# Designing a nanobody against MmcQ

The site on this MmcQ protein from Oscillospiraceae mixes tryptophans with lysines, histidines and asparagines, mostly on loops. A nanobody must therefore cover aromatic surface while satisfying the polar and charged groups beside it.

Target: MTRDQIFAYVKEKYSTLPEYLWNSAPNYAVLRNTSNQKWYGIIMDIPENKVGLSGNEKIDVLIIKGKPDDIVHIVEMDGFAPAYHMNKKHWFAIILKHFTEQNKAVVTGLIDKSYQLSGK

Starting nanobody: EVQLQASGGGFVQPGGSLRLSCAASGSLSGFEEVGWFRQAPGKEREFVSAIDSGDSGGSYYADSVKGRFTISRDNSKNTVYLQMNSLRAEDTATYYCAPVHSGAYIPLADYWGQGTQVTVSS

The two are predicted to dock like this:
Amino acid sequence: MTRDQIFAYVKEKYSTLPEYLWNSAPNYAVLRNTSNQKWYGIIMDIPENKVGLSGNEKIDVLIIKGKPDDIVHIVEMDGFAPAYHMNKKHWFAIILKHFTEQNKAVVTGLIDKSYQLSGK
Amino acid sequence: EVQLQASGGGFVQPGGSLRLSCAASGSLSGFEEVGWFRQAPGKEREFVSAIDSGDSGGSYYADSVKGRFTISRDNSKNTVYLQMNSLRAEDTATYYCAPVHSGAYIPLADYWGQGTQVTVSS
């Protein structure tokens, strides 16, 4: 999956437009719940080794909210990792290039759960 | 715009203690979280600790400071504190406090204000 596919999904479903808050990280894209101003996602372009992969190539990682008990298990699965720069108890990382058209519903389902959690 | 100002730094020997203050120009209740970050010379800024504003909120710590540092808040004084115990030479840094949104401990900001210097040396 690509960041543009994520942006298309959240725009259609939640009316979210990405926000870019840092000049020093101009591609970090914040996904905000507009009803309460809380974040439910952020896409970072970071080196692979920040999410447990070999190498230094920058990749897109989607970091979203989850329940702590779920996150303990999710971060052990292929295509997932502990959050980078986000609270690791409440956030986890999705390595977007790991997911394809055949399994993209896993990602969108997890985005929907993150949005629901941000509404609390 | 509510501003945060760090203070309370100083010179201290290894094993010593220091308490940093993060004073808000307005009400602390307007922040989701307040966080402490630090930057040693020649190093990247790093997350130290954060505290939630909510009733069920918590305190969060970087692994390098767990068990030694305690973050707290006093809403009547609109101030967040960082109690630093068992200080080590590697804790030497400029310390900054900043607003944190939704558990985002991103050590990037265009405007962090002045920090407060902590120097741990014999």

All complexes described here were modelled, and the binding outcomes are predictions from those structures, not measurements. Numbering is sequential along each chain and follows no antibody scheme. Each round mutated the baseline, the best nanobody so far.

## Round 1

I106->L/P107->N changed CDR3, where I106 packed on target W22, M44 and M86, and P107 on target H85. The variant was predicted to bind far worse, with no reliable placement on the target. Losing proline's rigidity or isoleucine's shape may have unsettled the loop.

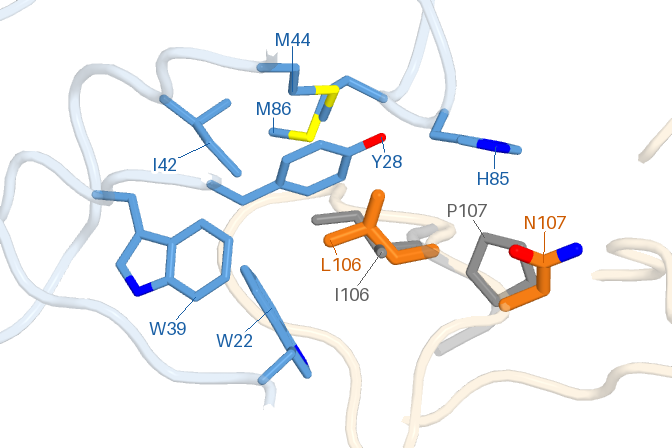
I106->L/P107->N near target W22, H85 and M86, with old side chains gray, new ones orange and target residues blue. Dashes in these pictures mark polar contacts in a single prediction; the text follows the consensus of the predictions, so the two can differ.

## Round 2

L108->N/D110->E altered CDR3 further along. L108 packed on target W22 and Y28, its backbone hydrogen-bonding to W22, while D110 touched target N23. The modelled interface deteriorated. N108 kept only the packing on W22 and E110 grazed N23, although I106 reached target Y28. A polar amide probably covered the aromatic rings less well than leucine.

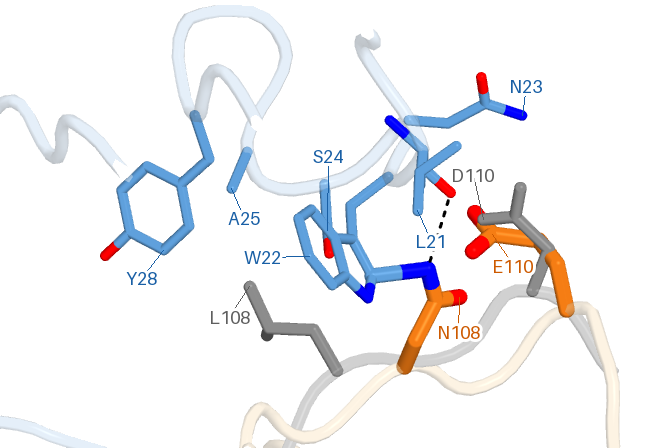
L108->N/D110->E beside target W22, N23 and Y28.

## Round 3

D52->E/S53->T enlarged two CDR2 residues that had no steady target contact. This design was expected to be a stronger binder and became the baseline. Neither new residue engaged the target, but H101 in CDR3 gained a hydrogen bond to the backbone of target Q37. Any benefit seemed indirect.

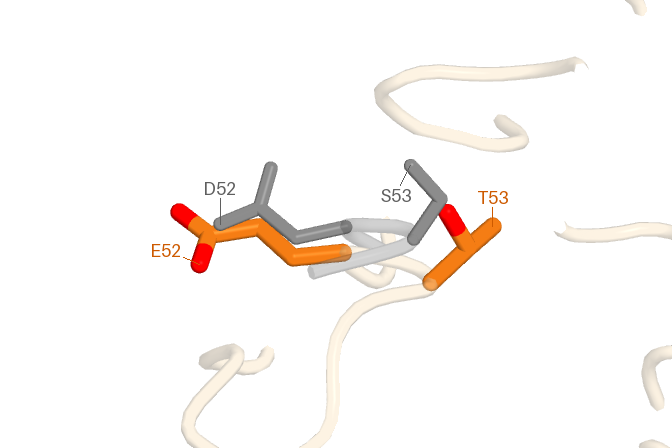
D52->E/S53->T, with no target residue close enough to draw.

## Round 4

I106->L/A109->D replaced the isoleucine lying on target W22, M44 and M86, and a CDR3 alanine without a steady partner. Predicted binding was worse. L106 exchanged M86 for target Y28 and H85, D109 only brushed W22, and H101 lost its bond to target Q37. Leucine's different branching may have shifted the loop, though the aspartate could also have contributed.

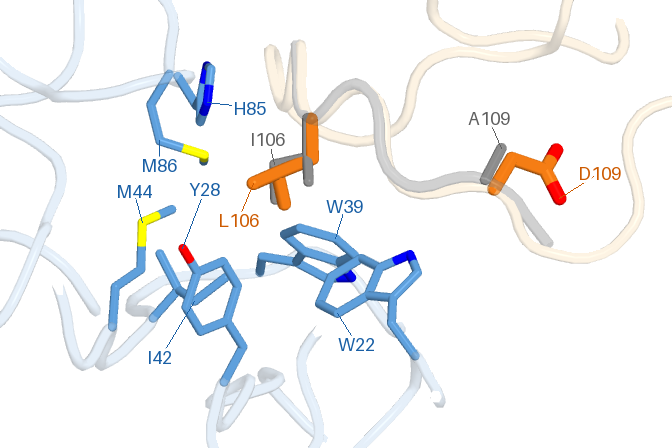
I106->L/A109->D near target W22, Y28, M44, H85 and M86.

## Round 5

I106->N/L108->F changed both aliphatic residues on target W22; I106 also touched target M44 and M86, and L108 target Y28. A much weaker binder was expected. N106 packed on W22 and bonded backbone to backbone with target H85, while F108 spread over target W22, A25, Y28 and H85 and bonded to S24. These contacts perhaps failed to make up for leaving the methionines.

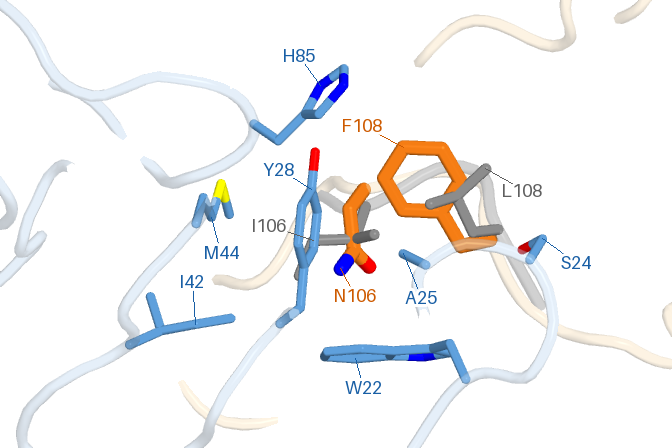
I106->N/L108->F among target W22, S24, Y28, M44 and H85.

## Round 6

G58->D/Y105->H paired an unengaged CDR2 glycine with a CDR3 tyrosine that bonded to the backbone of target H85 and both packed on and hydrogen-bonded to target N87. The modelled interface improved, and both mutations were kept. D58 formed a salt bridge with target K89. H105 retained the backbone bond and packing, while binder E33 took over hydrogen bonding to N87 and I106 gained packing on H85. The charge pair was a plausible, though not isolated, cause.

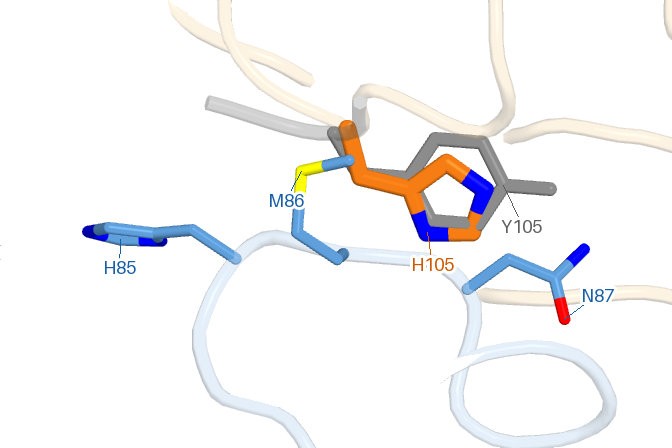
Y105->H beside target H85, M86 and N87.

## Round 7

E32->Q/A104->D altered a CDR1 glutamate, by then salt-bridged to target K38, and a CDR3 alanine packed on target W39 and M86. The design was predicted to bind far worse, and no dependable complex emerged. Neutralizing the salt bridge and pressing a charge against nonpolar side chains were both likely costs.

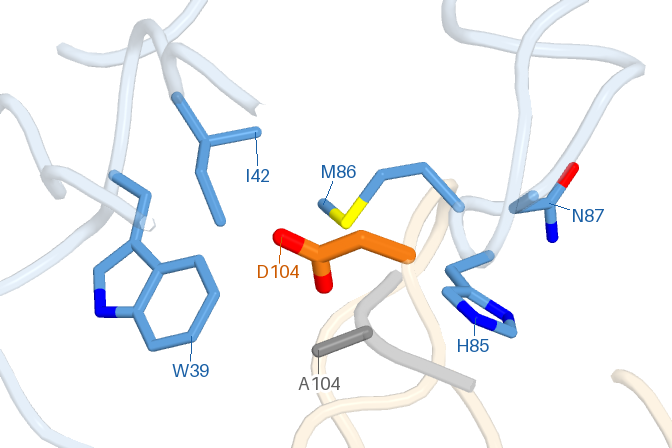
A104->D near target W39 and M86, with the variant laid onto the earlier design's pose.

## Round 8

S102->R/L108->A replaced a CDR3 serine that packed on target W39 and hydrogen-bonded to its backbone and to target W91, plus the leucine now resting on W22 and W39. Predicted binding fell sharply, leaving the pose uncertain. Arginine may have been repelled by nearby target K38, and alanine offered little to cover the tryptophans.

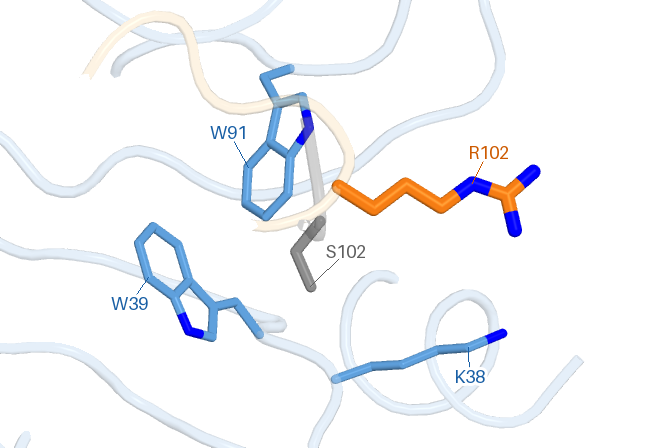
S102->R beside target K38, W39 and W91.

## Round 9

E33->H/H105->A changed two partners of target N87: E33 in CDR1 hydrogen-bonded to it, and H105 packed on it while bonding to the backbone of target H85. The variant was expected to be a far weaker binder and found no convincing pose. Losing the carboxylate and the ring together probably left N87 poorly held.

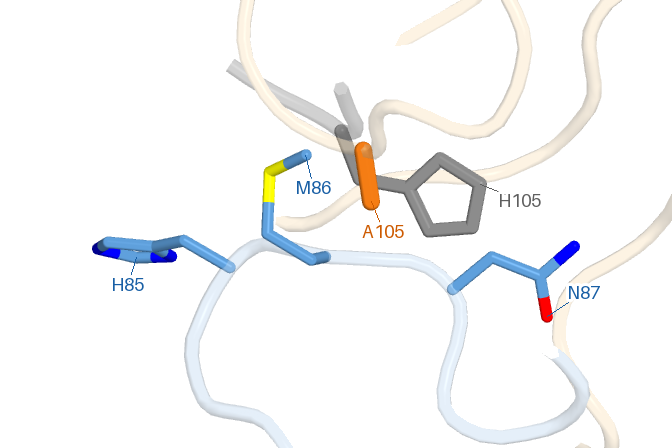
H105->A beside target H85, M86 and N87.

## Round 10

In E52->W/H101->K, the glutamate had by now formed a salt bridge with target K89 and a hydrogen bond to target H90. The histidine bonded to target Q37 and W39 and packed on W39. The modelled interface deteriorated. W52 merely packed on H90, and K101 had no steady partner. Adding net positive charge likely suited this lysine-bearing surface poorly.

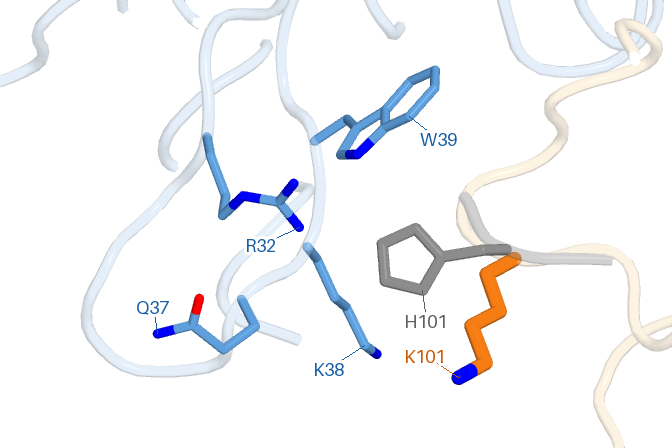
H101->K near target R32, Q37, K38 and W39.

## Round 11

S56->Y/L108->I replaced a CDR2 serine that grazed target K89 and the leucine on target W22 and W39. Binding was predicted to be much worse. Y56 made no lasting contact, and I108 only skimmed target L21 and W22. Shape, as well as hydrophobicity, appeared to matter at 108.

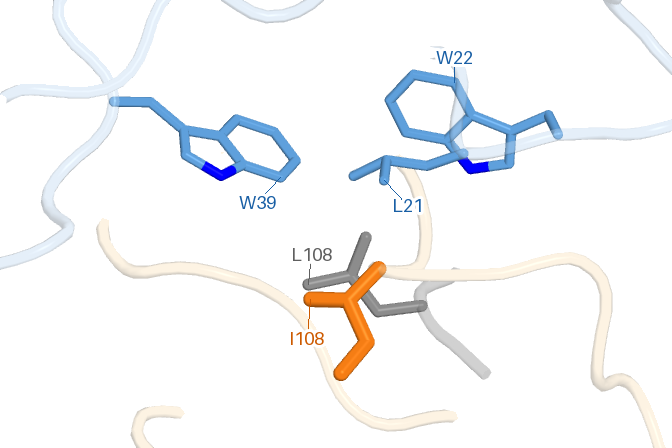
L108->I beside target L21, W22 and W39.

## Round 12

E52->Y/H101->F again changed the glutamate on target K89 and H90 and the histidine on target Q37 and W39. The expected result was a far weaker binder, whose position could not be modelled with confidence. Tyrosine could not form the salt bridge, nor phenylalanine the side-chain hydrogen bonds, and either loss may have mattered.

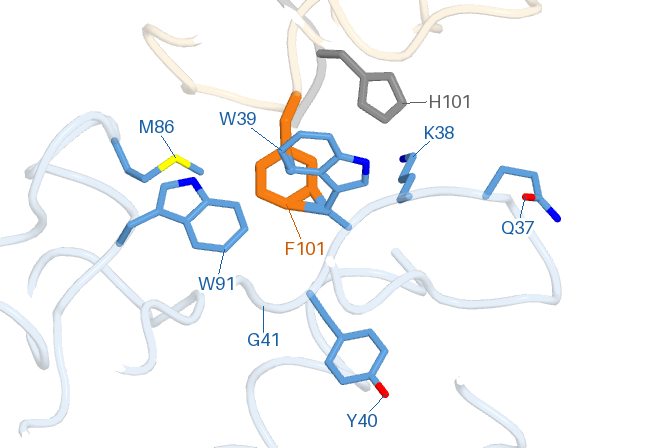
H101->F near target Q37, K38, W39 and W91.

## Round 13

D58->E/S102->P lengthened the acid paired with target K89 and replaced the serine bonded to target W39 and W91. The modelled interface deteriorated greatly. E58 kept the salt bridge, but P102 hardly reached W91. Despite new contacts from H101, H105 and D110, E33 let go of target N87, H101 of Q37 and L108 of W22. Proline, lacking a hydroxyl and a backbone NH, was the likelier cause.

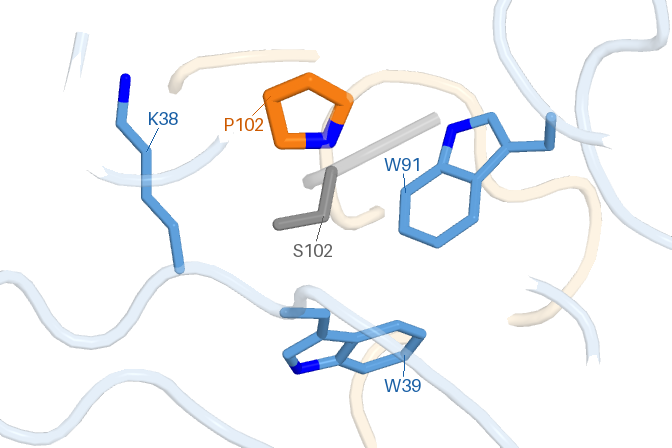
S102->P beside target K38, W39 and W91.

## Round 14

E33->F/A104->I put large hydrophobic groups in place of the glutamate bonded to target N87 and the alanine on target W39 and M86. The variant was predicted to bind far worse and had no credible pose. Phenylalanine could not keep the hydrogen bond, and isoleucine may have overfilled the alanine's space.

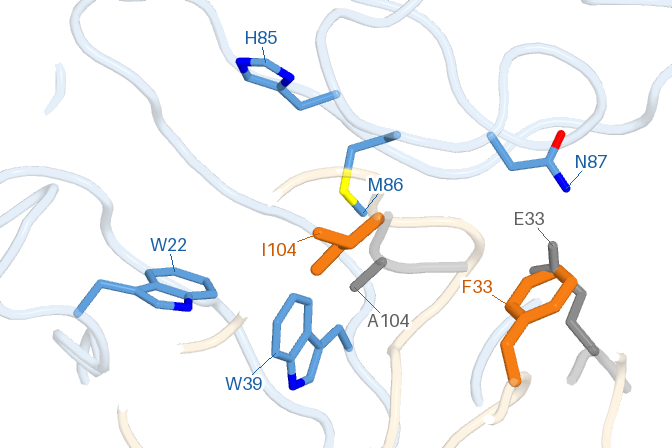
E33->F/A104->I near target W39, M86 and N87.

## Round 15

E33->D/L108->A shortened the side chains meeting target N87 and target W22 and W39, respectively. A much weaker binder was expected, with its placement unresolved. Aspartate may have fallen short of N87, while alanine again withdrew hydrophobic surface from the tryptophans.

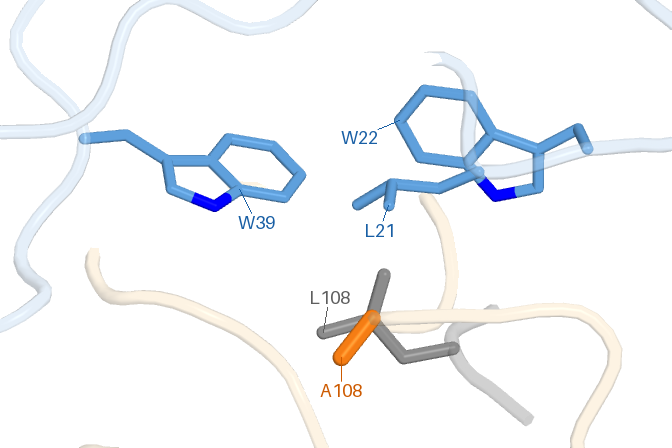
L108->A beside target L21, W22 and W39.

## Round 16

E33->D/G103->P changed the glutamate bonded to target N87 and a CDR3 glycine whose backbone paired with that residue's backbone. Predicted binding was far worse, and modelling gave no trustworthy complex. Proline may have prevented the pairing, but E33->D had also featured in the previous loss.

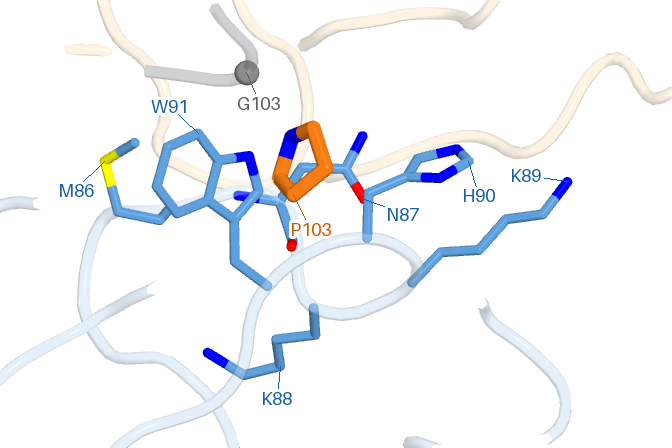
G103->P near target M86, N87 and W91, with the variant laid onto the earlier design's pose.

## Round 17

S102->D/A109->D placed acids at the serine bonded to target W39 and W91 and at the unengaged alanine. The design was predicted to bind better and became the baseline. D102 preserved the serine's contacts and added packing and a salt bridge with target K38. D109 packed on target W22 and bonded to the backbone of N23, while H101 lost its Q37 bond and W39 packing. Aspartate probably suited 102 by adding a complementary charge without breaking the hydrogen bonds, though D109 may share the credit.

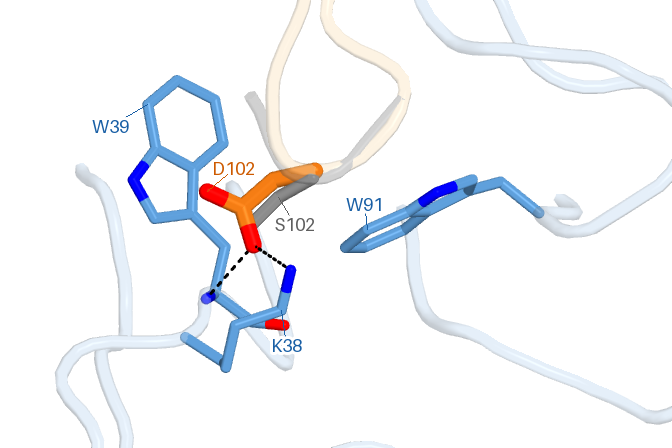
S102->D beside target K38, W39 and W91.

## What the target wants

The best design carried D52->E/S53->T/G58->D/S102->D/Y105->H/A109->D. It was predicted to bind far better than the starting nanobody, with a confidently modelled interface.

Final nanobody: EVQLQASGGGFVQPGGSLRLSCAASGSLSGFEEVGWFRQAPGKEREFVSAIETGDSGDSYYADSVKGRFTISRDNSKNTVYLQMNSLRAEDTATYYCAPVHDGAHIPLDDYWGQGTQVTVSS

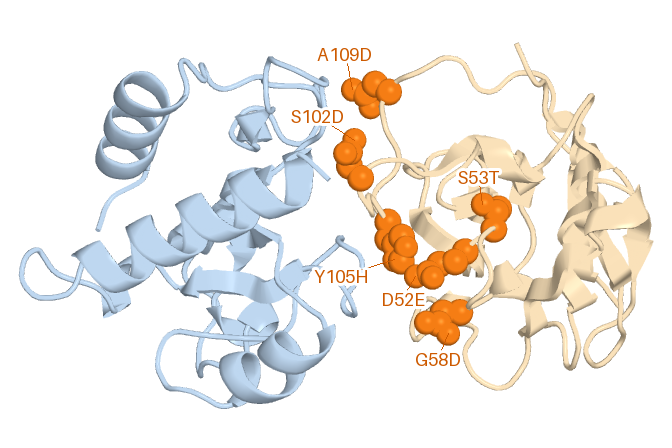
The final complex, with the target pale blue, the nanobody pale orange and side chains that differ from the start as orange spheres.

Mutations always came in pairs, so preferences at single positions remain inferences. The predictions favored acids facing the target's lysines: binder E32 and D102 at K38, and D58 at K89. They also favored glutamates at binder 33 and 52, hydrogen-bonded to target N87 and H90.

CDR3 carried the center of the interface. There the models preferred glycine at 103 for backbone pairing with target N87, a small nonpolar side chain at 104 against target W39 and M86, and histidine at 105 along target H85 and N87. Around target W22 they favored I106, P107 and L108, with D109 reaching the backbone of N23.

The predictions argued against positive charge at binder 101 or 102, proline at 102 or 103, aromatics at 52, bulk or charge at 104, and replacing E33, I106 or L108, even with close chemical relatives.